# Residue replacements in a minibinder against a DUF1942 protein

The target was a DUF1942 domain-containing protein from Mycobacteriaceae: MKIAIKTATAAVAAAGFAALGIACPTASASGGYPHIQKFGTPEDLVDGAGSIVQTWTVRDLRPSTDAIGWPVHGQLWQADATVKATRGTVTPIVSDMNARAANGQTYQDLALVASPRTVRAATIAQGNQSAGKLYFDVVGPPPDGVVYNAGGRDLLMWVR

The starting design was a 64-residue minibinder: GLDPNKLYTLKELQEIFIKEFGISEKTLRKHLGKFIEQNKGKRFKKYQIEKQKNVYKNFLEILQ

Predicted starting complex, target first:
């Protein structure tokens, strides 16, 4: 089980991907999801049979001291993100980002917090990019990764 | 419930929140004015609206 890859199944129990294990690789199809990389590495999300490619890069997952005008239940955390329209016109779905702890608990991106610092969901013309912060309300164990999860499926992950 | 095959407008999302949470349009604009400004023209799938409802629910719980 695992890797490239290891992800929560169906419901969200993200087993940590102990699957950065490379030595006894879990084969996955070229281009198959989830893509798992260290923070700072660009990752492609492919749609439209390859006609639309958006490239996310997530860095610096950490506790936040920003004043975002939005109270939280736990501790505010942040990450820095860049999304590029690598192919086609891209309208990013910022709310699909989550922070994830080693025990599989996930913390949804606070996408309703539309501060000047946040990654914007506005449409990006091909070749352009948008950059900003992601914010998370961490009500449990500290997260050690960020995951792009669409409709219950992990697609992109960044880990330490 | 919401139609999983429909792309909802920002106005429809606002109407869903007003109905779901029993708040006035003025209260919603006070809370989400920046979000509304920054997402003009955006469309939302059902699962995206459900995620945003969860975030807003938690926000309202803190205010109590």
């Amino acid at each position: 089980m695992k890797i490239a890859i290891k992800t929560a199944t169906a419901a969200v129990a993200a087993a940590g991907f102990a699957a950065l294990g490379i030595a006894c690789p879990t084969a996955s199809a070229s281009g198959g999801y989830p893509h798992i990389q260290k923070f700072g590495t660009p990752e492609d999300l492919v749609d439209g049979a390859g006609s639309i490619v958006q490239t996310w890069t997530v860095r610096d997952l950490r506790p936040s001291t920003d004043a975002i005008g939005w109270p939280v239940h736990g501790q505010l955390w942040q990450a820095d993100a860049t999304v590029k329209a690598t192919r086609g016109t891209v309208t990013p779905i910022v709310s699909d980002m989550n922070a994830r702890a080693a025990n599989g608990q996930t913390y949804q991106d606070l996408a309703l917090v539309a501060s000047p610092r946040t990654v914007r969901a506005a449409t990006i013309a091909q070749g352009n990019q948008s950059a900003g912060k992601l914010y998370f309300d961490v009500v449990g164990p500290p997260p050690d990764g960020v995951v792009y999860n669409a409709g219950g499926r992990d697609l992109l992950m960044w880990v330490r | 419930g919401l139609d999983p095959n429909k792309l909802y407008t920002l106005k429809e999302l606002q109407e869903i929140f007003i109905k779901e949470f029993g708040i006035s349009e003025k209260t919603l604009r006070k809370h989400l004015g920046k979000f509304i400004e920054q997402n003009k023209g955006k469309r939302f799938k059902k699962y995206q609206i459900e995620k945003q409802k969860n975030v807003y629910k938690n926000f309202l719980e803190i205010l109590q």

The site lay mostly on target loops. Binder helices 2 and 3 covered a hydrophobic patch around the target's Trp70 and Leu112, and helix 3 ran from target Asp96 at one end to target Pro71, Val72 and His73 at the other. However plausible, the structures and binding effects described here were computed, not measured.

Each step altered the incumbent, meaning the best design so far, and its replacements were carried forward only where stated.

## Step 1: Lys51 to Asn and Ile62 to Gln

Binder Lys51 formed a salt bridge with target Asp96 and a hydrogen bond to the backbone of target Asn149, while Ile62 rested against target Pro71, Val72 and His73. Introduced into the binder, the replacements compromised its predicted affinity. No reliable bound structure emerged. Losing the charge pair, the hydrophobic contact or both could have been responsible.

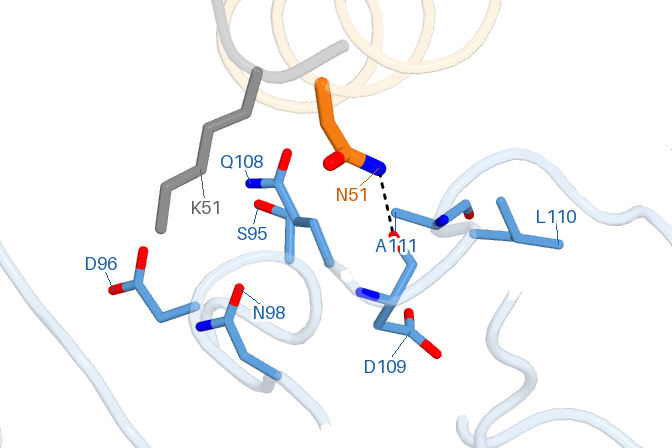
Lys51 to Asn, with the old side chain gray, the new one orange, and target residues including Ser95, Asp96 and Gln108 blue. Here and below, any dashes link polar atoms that lie close in one sampled model; the text follows the consensus of the predictions, so the two can differ.

## Step 2: Glu61 to Tyr

Glu61, on binder helix 3, only grazed target His73. With Glu61 to Tyr, the modelled hold of the binder on the target loosened. The variant could not be placed with confidence, and so faint an original contact did not explain the loss.

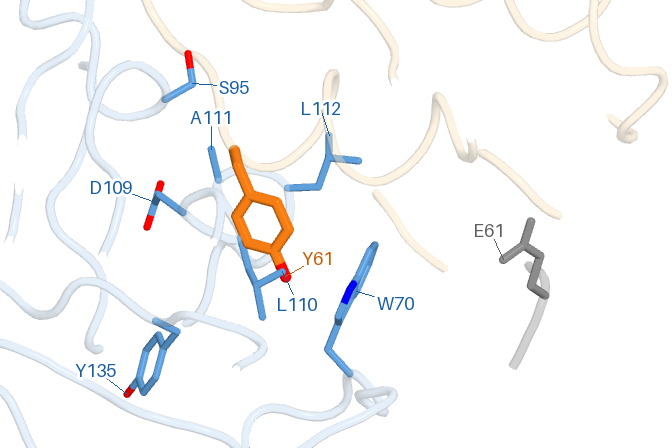
Glu61 to Tyr, overlaid on the earlier design's pose, with target residues including Trp70, Leu110 and Leu112.

## Step 3: Phe35 to Leu and Glu61 to Lys

Phe35, on binder helix 2, lay against target Ala111 and Leu112, and Glu61 skirted target His73. By the model's reckoning, this variant was a weaker binder than the incumbent. Its position on the target was uncertain. Leucine may have covered less of the patch than the aromatic ring, but the charge reversal could equally have mattered.

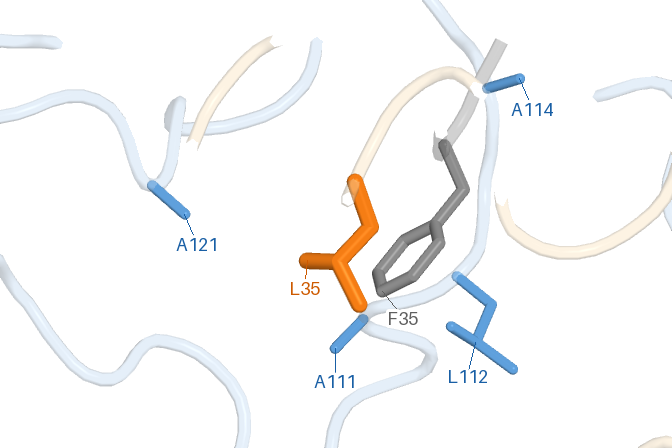
Phe35 to Leu, with target Ala111, Leu112, Ala114 and Ala121.

## Step 4: Glu61 to Asn

A neutral amide replaced the binder's acid at the fringe of target His73. The variant was expected to lose affinity for the target, and it had no dependable pose. Since aromatic and small polar replacements had both lost ground, the negative charge may have been useful, perhaps in stabilizing the binder's own helix.

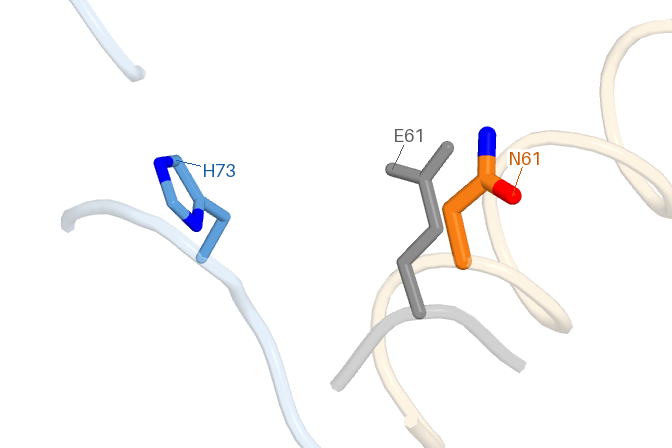
Glu61 to Asn, with target His73.

## Step 5: Gln48 to Tyr

Gln48, early in binder helix 3, leaned on target Ile93. The Gln48 to Tyr variant of the binder lost predicted affinity. Its contacts could not be read reliably, although a rigid ring may have been too bulky where a flexible side chain had fitted.

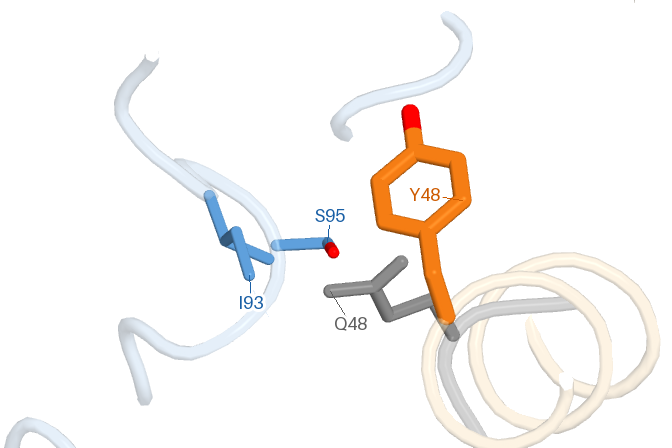
Gln48 to Tyr, with target Ile93 and Ser95.

## Step 6: Tyr47 to Arg

Tyr47, on binder helix 3, lay against target Asp96, Ala150 and Gly151 and hydrogen-bonded to the aspartate. Scored against the target, the Tyr47 to Arg variant showed a large gain in predicted affinity, and it became the incumbent.

Arg47 formed a salt bridge with Asp96, which already paired with binder Lys51. Binder Lys45 also came to touch target Ile93, and Lys51 reached target Ser95. Another positive group beside the carboxylate probably anchored this end of the helix better than a neutral hydroxyl had.

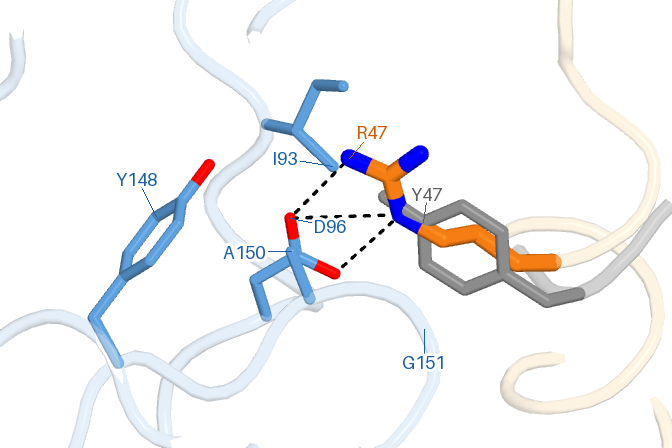
Tyr47 to Arg, with target Ile93, Asp96, Tyr148, Ala150 and Gly151.

## Step 7: Gln38 to Ala and Lys45 to Ile

Gln38, on binder helix 2, touched target Ala114 and hydrogen-bonded to its backbone. Lys45, in a binder loop, rested on target Ile93. Introduced together, the replacements improved the computed affinity, and both were carried forward.

Ala38 kept only a marginal contact with Ala114, whereas Ile45 nestled among target Phe17, Ile22 and Ile93. Binder Leu7 newly met target Phe17 and Leu20, and Arg47 met target Ala150. A branched hydrocarbon plausibly suited this nonpolar surface better than lysine, though neither replacement was tested alone.

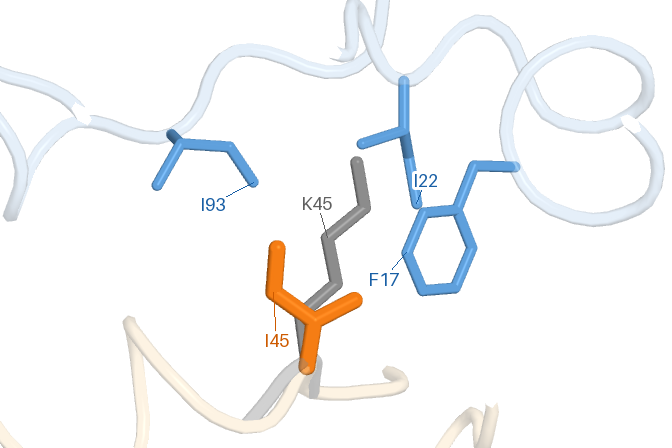
Lys45 to Ile, with the old binder overlaid on the new pose beside target Phe17, Ile22 and Ile93.

## Step 8: Phe59 to Met and Ile62 to Tyr

Late in binder helix 3, Phe59 sat against target Trp70 and Pro71, and Ile62 against target Pro71, Val72 and His73. With these replacements, the binder's predicted hold loosened greatly. No convincing complex was obtained. Methionine may have missed the ring-to-ring packing, or tyrosine may have crowded the target loop.

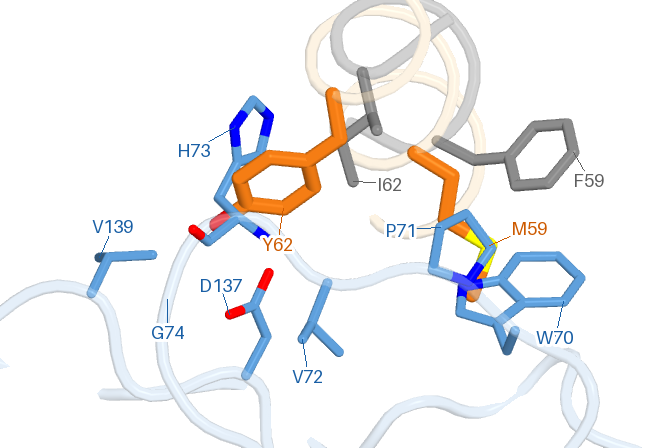
Phe59 to Met and Ile62 to Tyr, overlaid on the earlier pose, with target residues including Trp70, Pro71, Val72 and His73.

## Step 9: Asn5 to Asp and Ile62 to Tyr

Asn5, in the binder's opening loop, touched Ala13 on a target helix, while Ile62 lay along target Pro71 to His73. By the model's reckoning, the variant was a much weaker binder than the incumbent. Its placement was unresolved. Tyr62, shared with the previous step, was a suspect, but a new charge beside a nonpolar target residue could also have been costly.

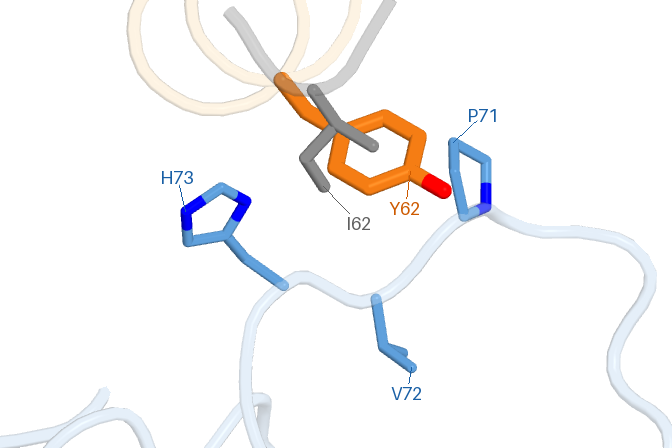
Ile62 to Tyr, with target Pro71, Val72 and His73.

## Step 10: Ala38 to Leu and Lys51 to Phe

Binder Ala38 scarcely reached target Ala114. Lys51 touched target Ser95, paired with target Asp96 and bonded to the backbone of target Asn149. The variant was expected to lose a great deal of affinity, and it gave no trustworthy pose. Phenylalanine could supply neither of lysine's polar interactions, a likely cause, although the added bulk at position 38 was not excluded.

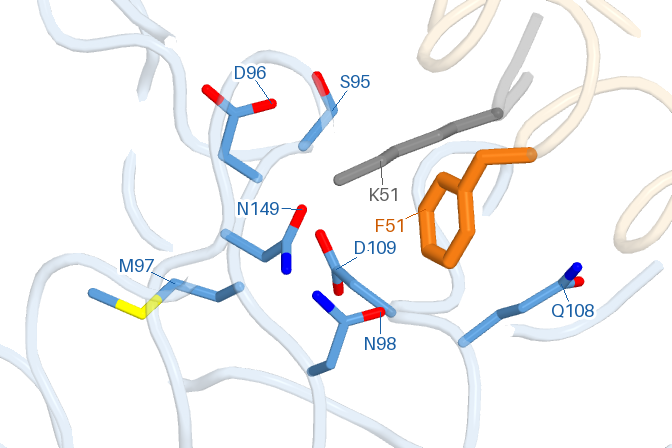
Lys51 to Phe, with target residues including Ser95, Asp96, Gln108 and Asn149.

## Step 11: Lys42 to Val and Arg47 to Tyr

Lys42, in a binder loop, brushed target Ala121 and Ala122. Arg47 bridged to target Asp96 and lay on target Ala150. This variant of the binder lost predicted affinity heavily and could not be positioned reliably. Undoing the salt bridge from step 6 was the probable reason, though the valine's share was not separated.

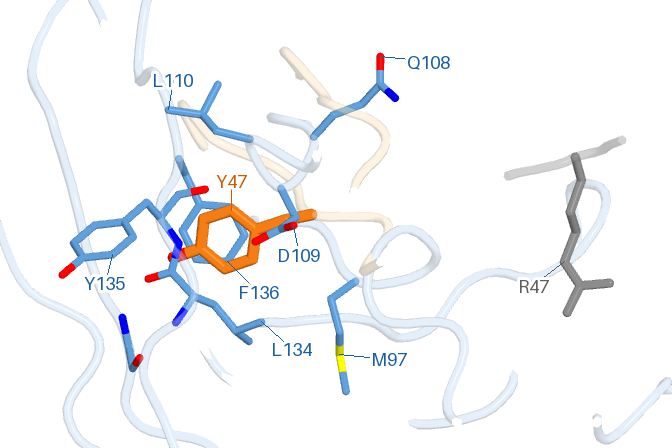
Arg47 to Tyr, overlaid on the earlier pose, with target residues including Met97, Gln108, Asp109 and Tyr135.

## Step 12: Glu61 to Ala and Ile62 to Gln

Binder Glu61 made glancing contact with target His73, and its neighbor Ile62 covered target Pro71 to His73. Scored against the target, the variant showed a large loss in computed affinity. Its contacts remained uncertain. A polar amide may have been a poor partner for proline and valine, but removing Glu61 had also been unfavorable before.

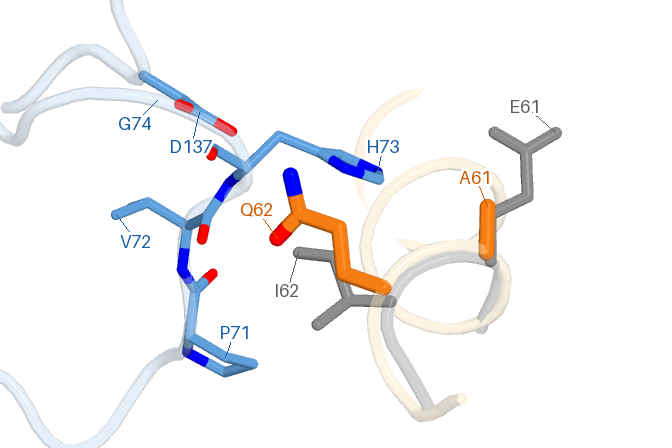
Glu61 to Ala and Ile62 to Gln, overlaid on the earlier pose, with target residues including Pro71, Val72 and His73.

## Step 13: Val55 to Gln and Ile62 to Ala

Val55, midway along binder helix 3, sat among target Trp70, Leu110 and Leu112, while Ile62 met target Pro71 to His73. Introduced into the binder, the pair severely compromised its predicted affinity. No clear binding mode emerged. Burying an amide in the hydrophobic patch and shortening residue 62 could each have weakened the nonpolar face of the helix.

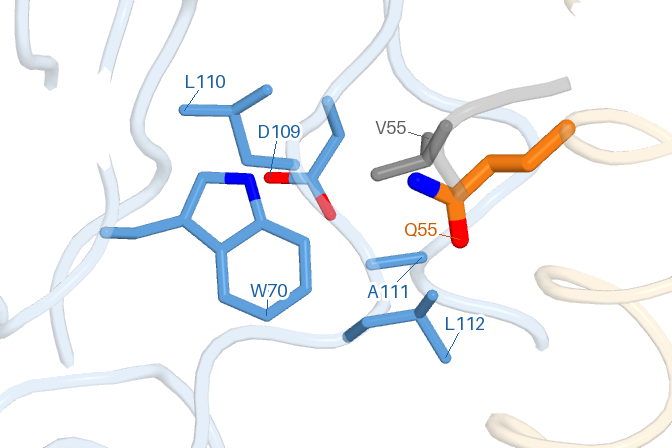
Val55 to Gln, overlaid on the earlier pose, with target residues including Trp70, Leu110 and Leu112.

## Step 14: Ile45 to Met

Binder Ile45 was tucked against target Phe17, Ile22 and Ile93. With Ile45 to Met, the modelled hold on the target loosened sharply. Methionine found no consistent partner, the binder shifted, and its Leu7 lost contact with target Leu20. Hydrophobicity alone was apparently insufficient here, and the compact, branched shape of isoleucine probably mattered.

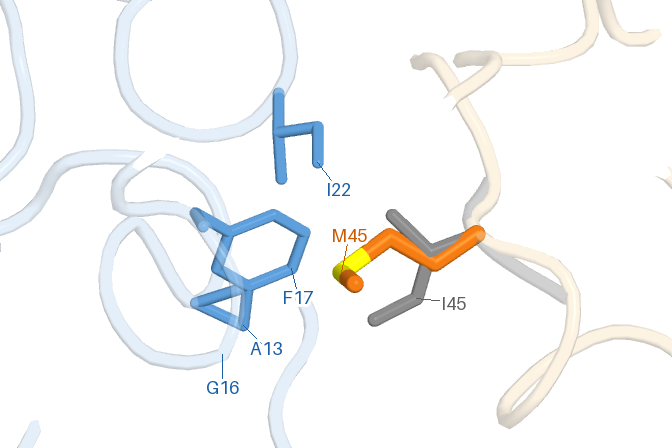
Ile45 to Met, with the old binder overlaid on the new pose beside target Ala13, Gly16, Phe17 and Ile22.

## Step 15: Lys42 to Val and Ile62 to Ala

Binder Lys42 lightly touched target Ala121 and Ala122, and Ile62 spanned target Pro71 to His73. By the model's reckoning, this variant bound far more weakly than the incumbent.

Val42 settled on target Ala121. Ala62 kept Pro71 and His73 but lost target Val72, while binder Leu63 gained contact with Pro71. Thinner packing on that loop may have contributed, but these modest changes did not fully explain so large a loss.

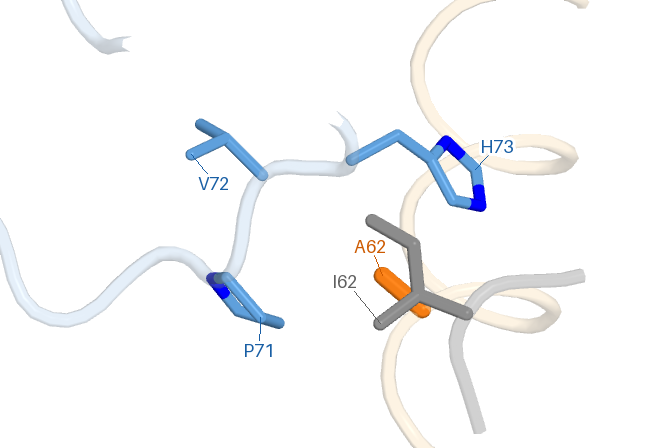
Ile62 to Ala, with target Pro71, Val72 and His73.

## Step 16: Phe17 to Ile

The binder's own Phe17, on helix 1, only just reached target Leu112. The Phe17 to Ile variant was expected to lose much of its affinity, and its pose was unreliable. The marginal contact did not account for this, so the ring may instead have supported the binder's fold.

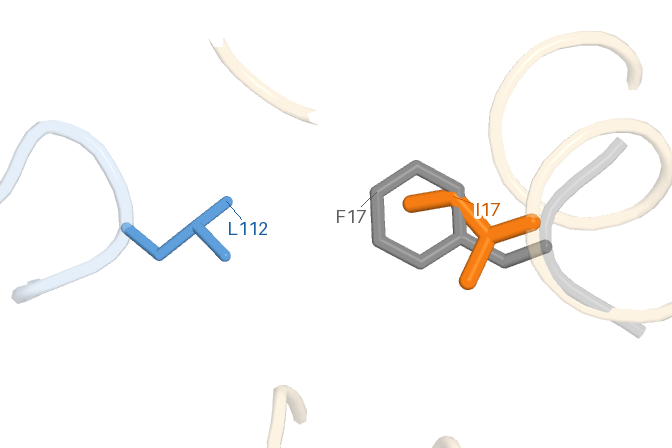
Binder Phe17 to Ile, with target Leu112.

## Step 17: Lys42 to Val and Gln52 to Leu

Binder Lys42 skimmed target Ala121 and Ala122, while Gln52, on helix 3, rested on target Leu112. This variant of the binder gained predicted affinity and became the incumbent.

Val42 stayed peripheral, Leu52 covered target Ala111 as well as Leu112, and binder Leu7 picked up target Gly16. Exchanging an amide for a hydrocarbon on the hydrophobic patch was a plausible explanation, although neither replacement was isolated. Valine's presence here also suggested that the losses in steps 11 and 15 owed more to the changes at positions 47 and 62.

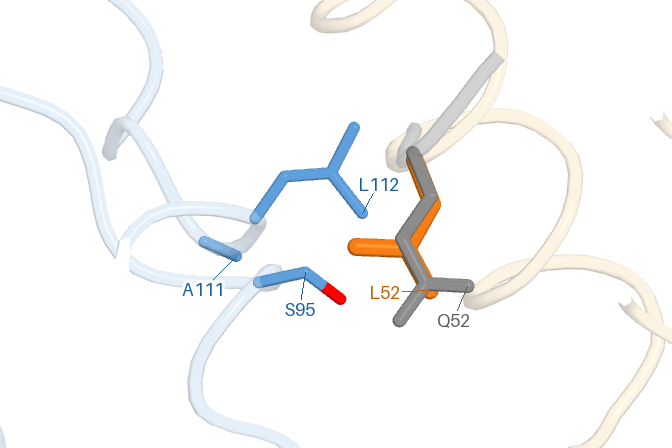
Gln52 to Leu, with target Ser95, Ala111 and Leu112.

## Step 18: Leu32 to Ser and Phe35 to Lys

On binder helix 2, Leu32 pressed against target Trp70 and Leu112, and Phe35 against the same leucine. Scored against the target, the variant showed a large loss in predicted affinity. No bound arrangement could be trusted. A small hydroxyl and a charged amine probably made a poor cover for the hydrophobic patch, though their separate effects were unknown.

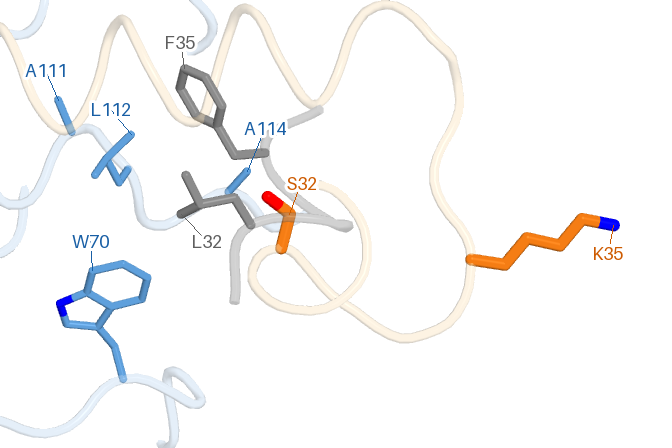
Leu32 to Ser and Phe35 to Lys, overlaid on the earlier pose, with target Trp70, Ala111, Leu112 and Ala114.

## The final design

The best design overall came from step 17: GLDPNKLYTLKELQEIFIKEFGISEKTLRKHLGKFIEANKGVRFIKRQIEKLKNVYKNFLEILQ

It carried Gln38 to Ala, Lys42 to Val, Lys45 to Ile, Tyr47 to Arg and Gln52 to Leu. Its predicted binding was far better than that of the starting design, and its interface was modelled with confidence.

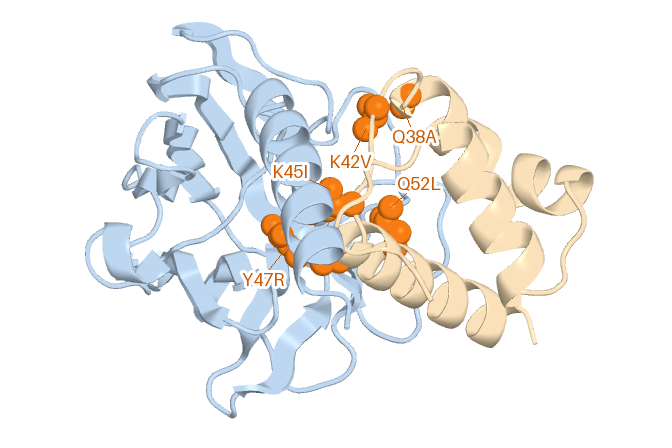
The final complex, with the target pale blue, the binder pale orange, and side chains that differ from the start as orange spheres.

## What the target wanted from a binder

The predictions favored long, positive side chains at binder positions 47 and 51, where arginine and lysine both paired with target Asp96. Arginine in place of tyrosine at 47 was the only gain traced to a single replacement.

They also favored a nonpolar face, made of binder Leu32, Phe35, Leu52, Val55, Tyr56 and Phe59, over the patch around target Trp70 and Leu112. The evidence here came from contacts and paired replacements, and Tyr56 was never varied. On the flanks, isoleucine was preferred at position 45, against target Phe17 and Ile22 with binder Leu7 alongside, and at position 62, against target Pro71 to His73. Every variant lacking Ile62 fared worse, though each carried another change.

The predictions argued against removing the positive charges near target Asp96, putting polar residues on the nonpolar face, or using methionine at binder position 45 or tyrosine at 48. They also favored keeping binder Phe17 and Glu61, whose slight contact with the target did not make them safe to replace.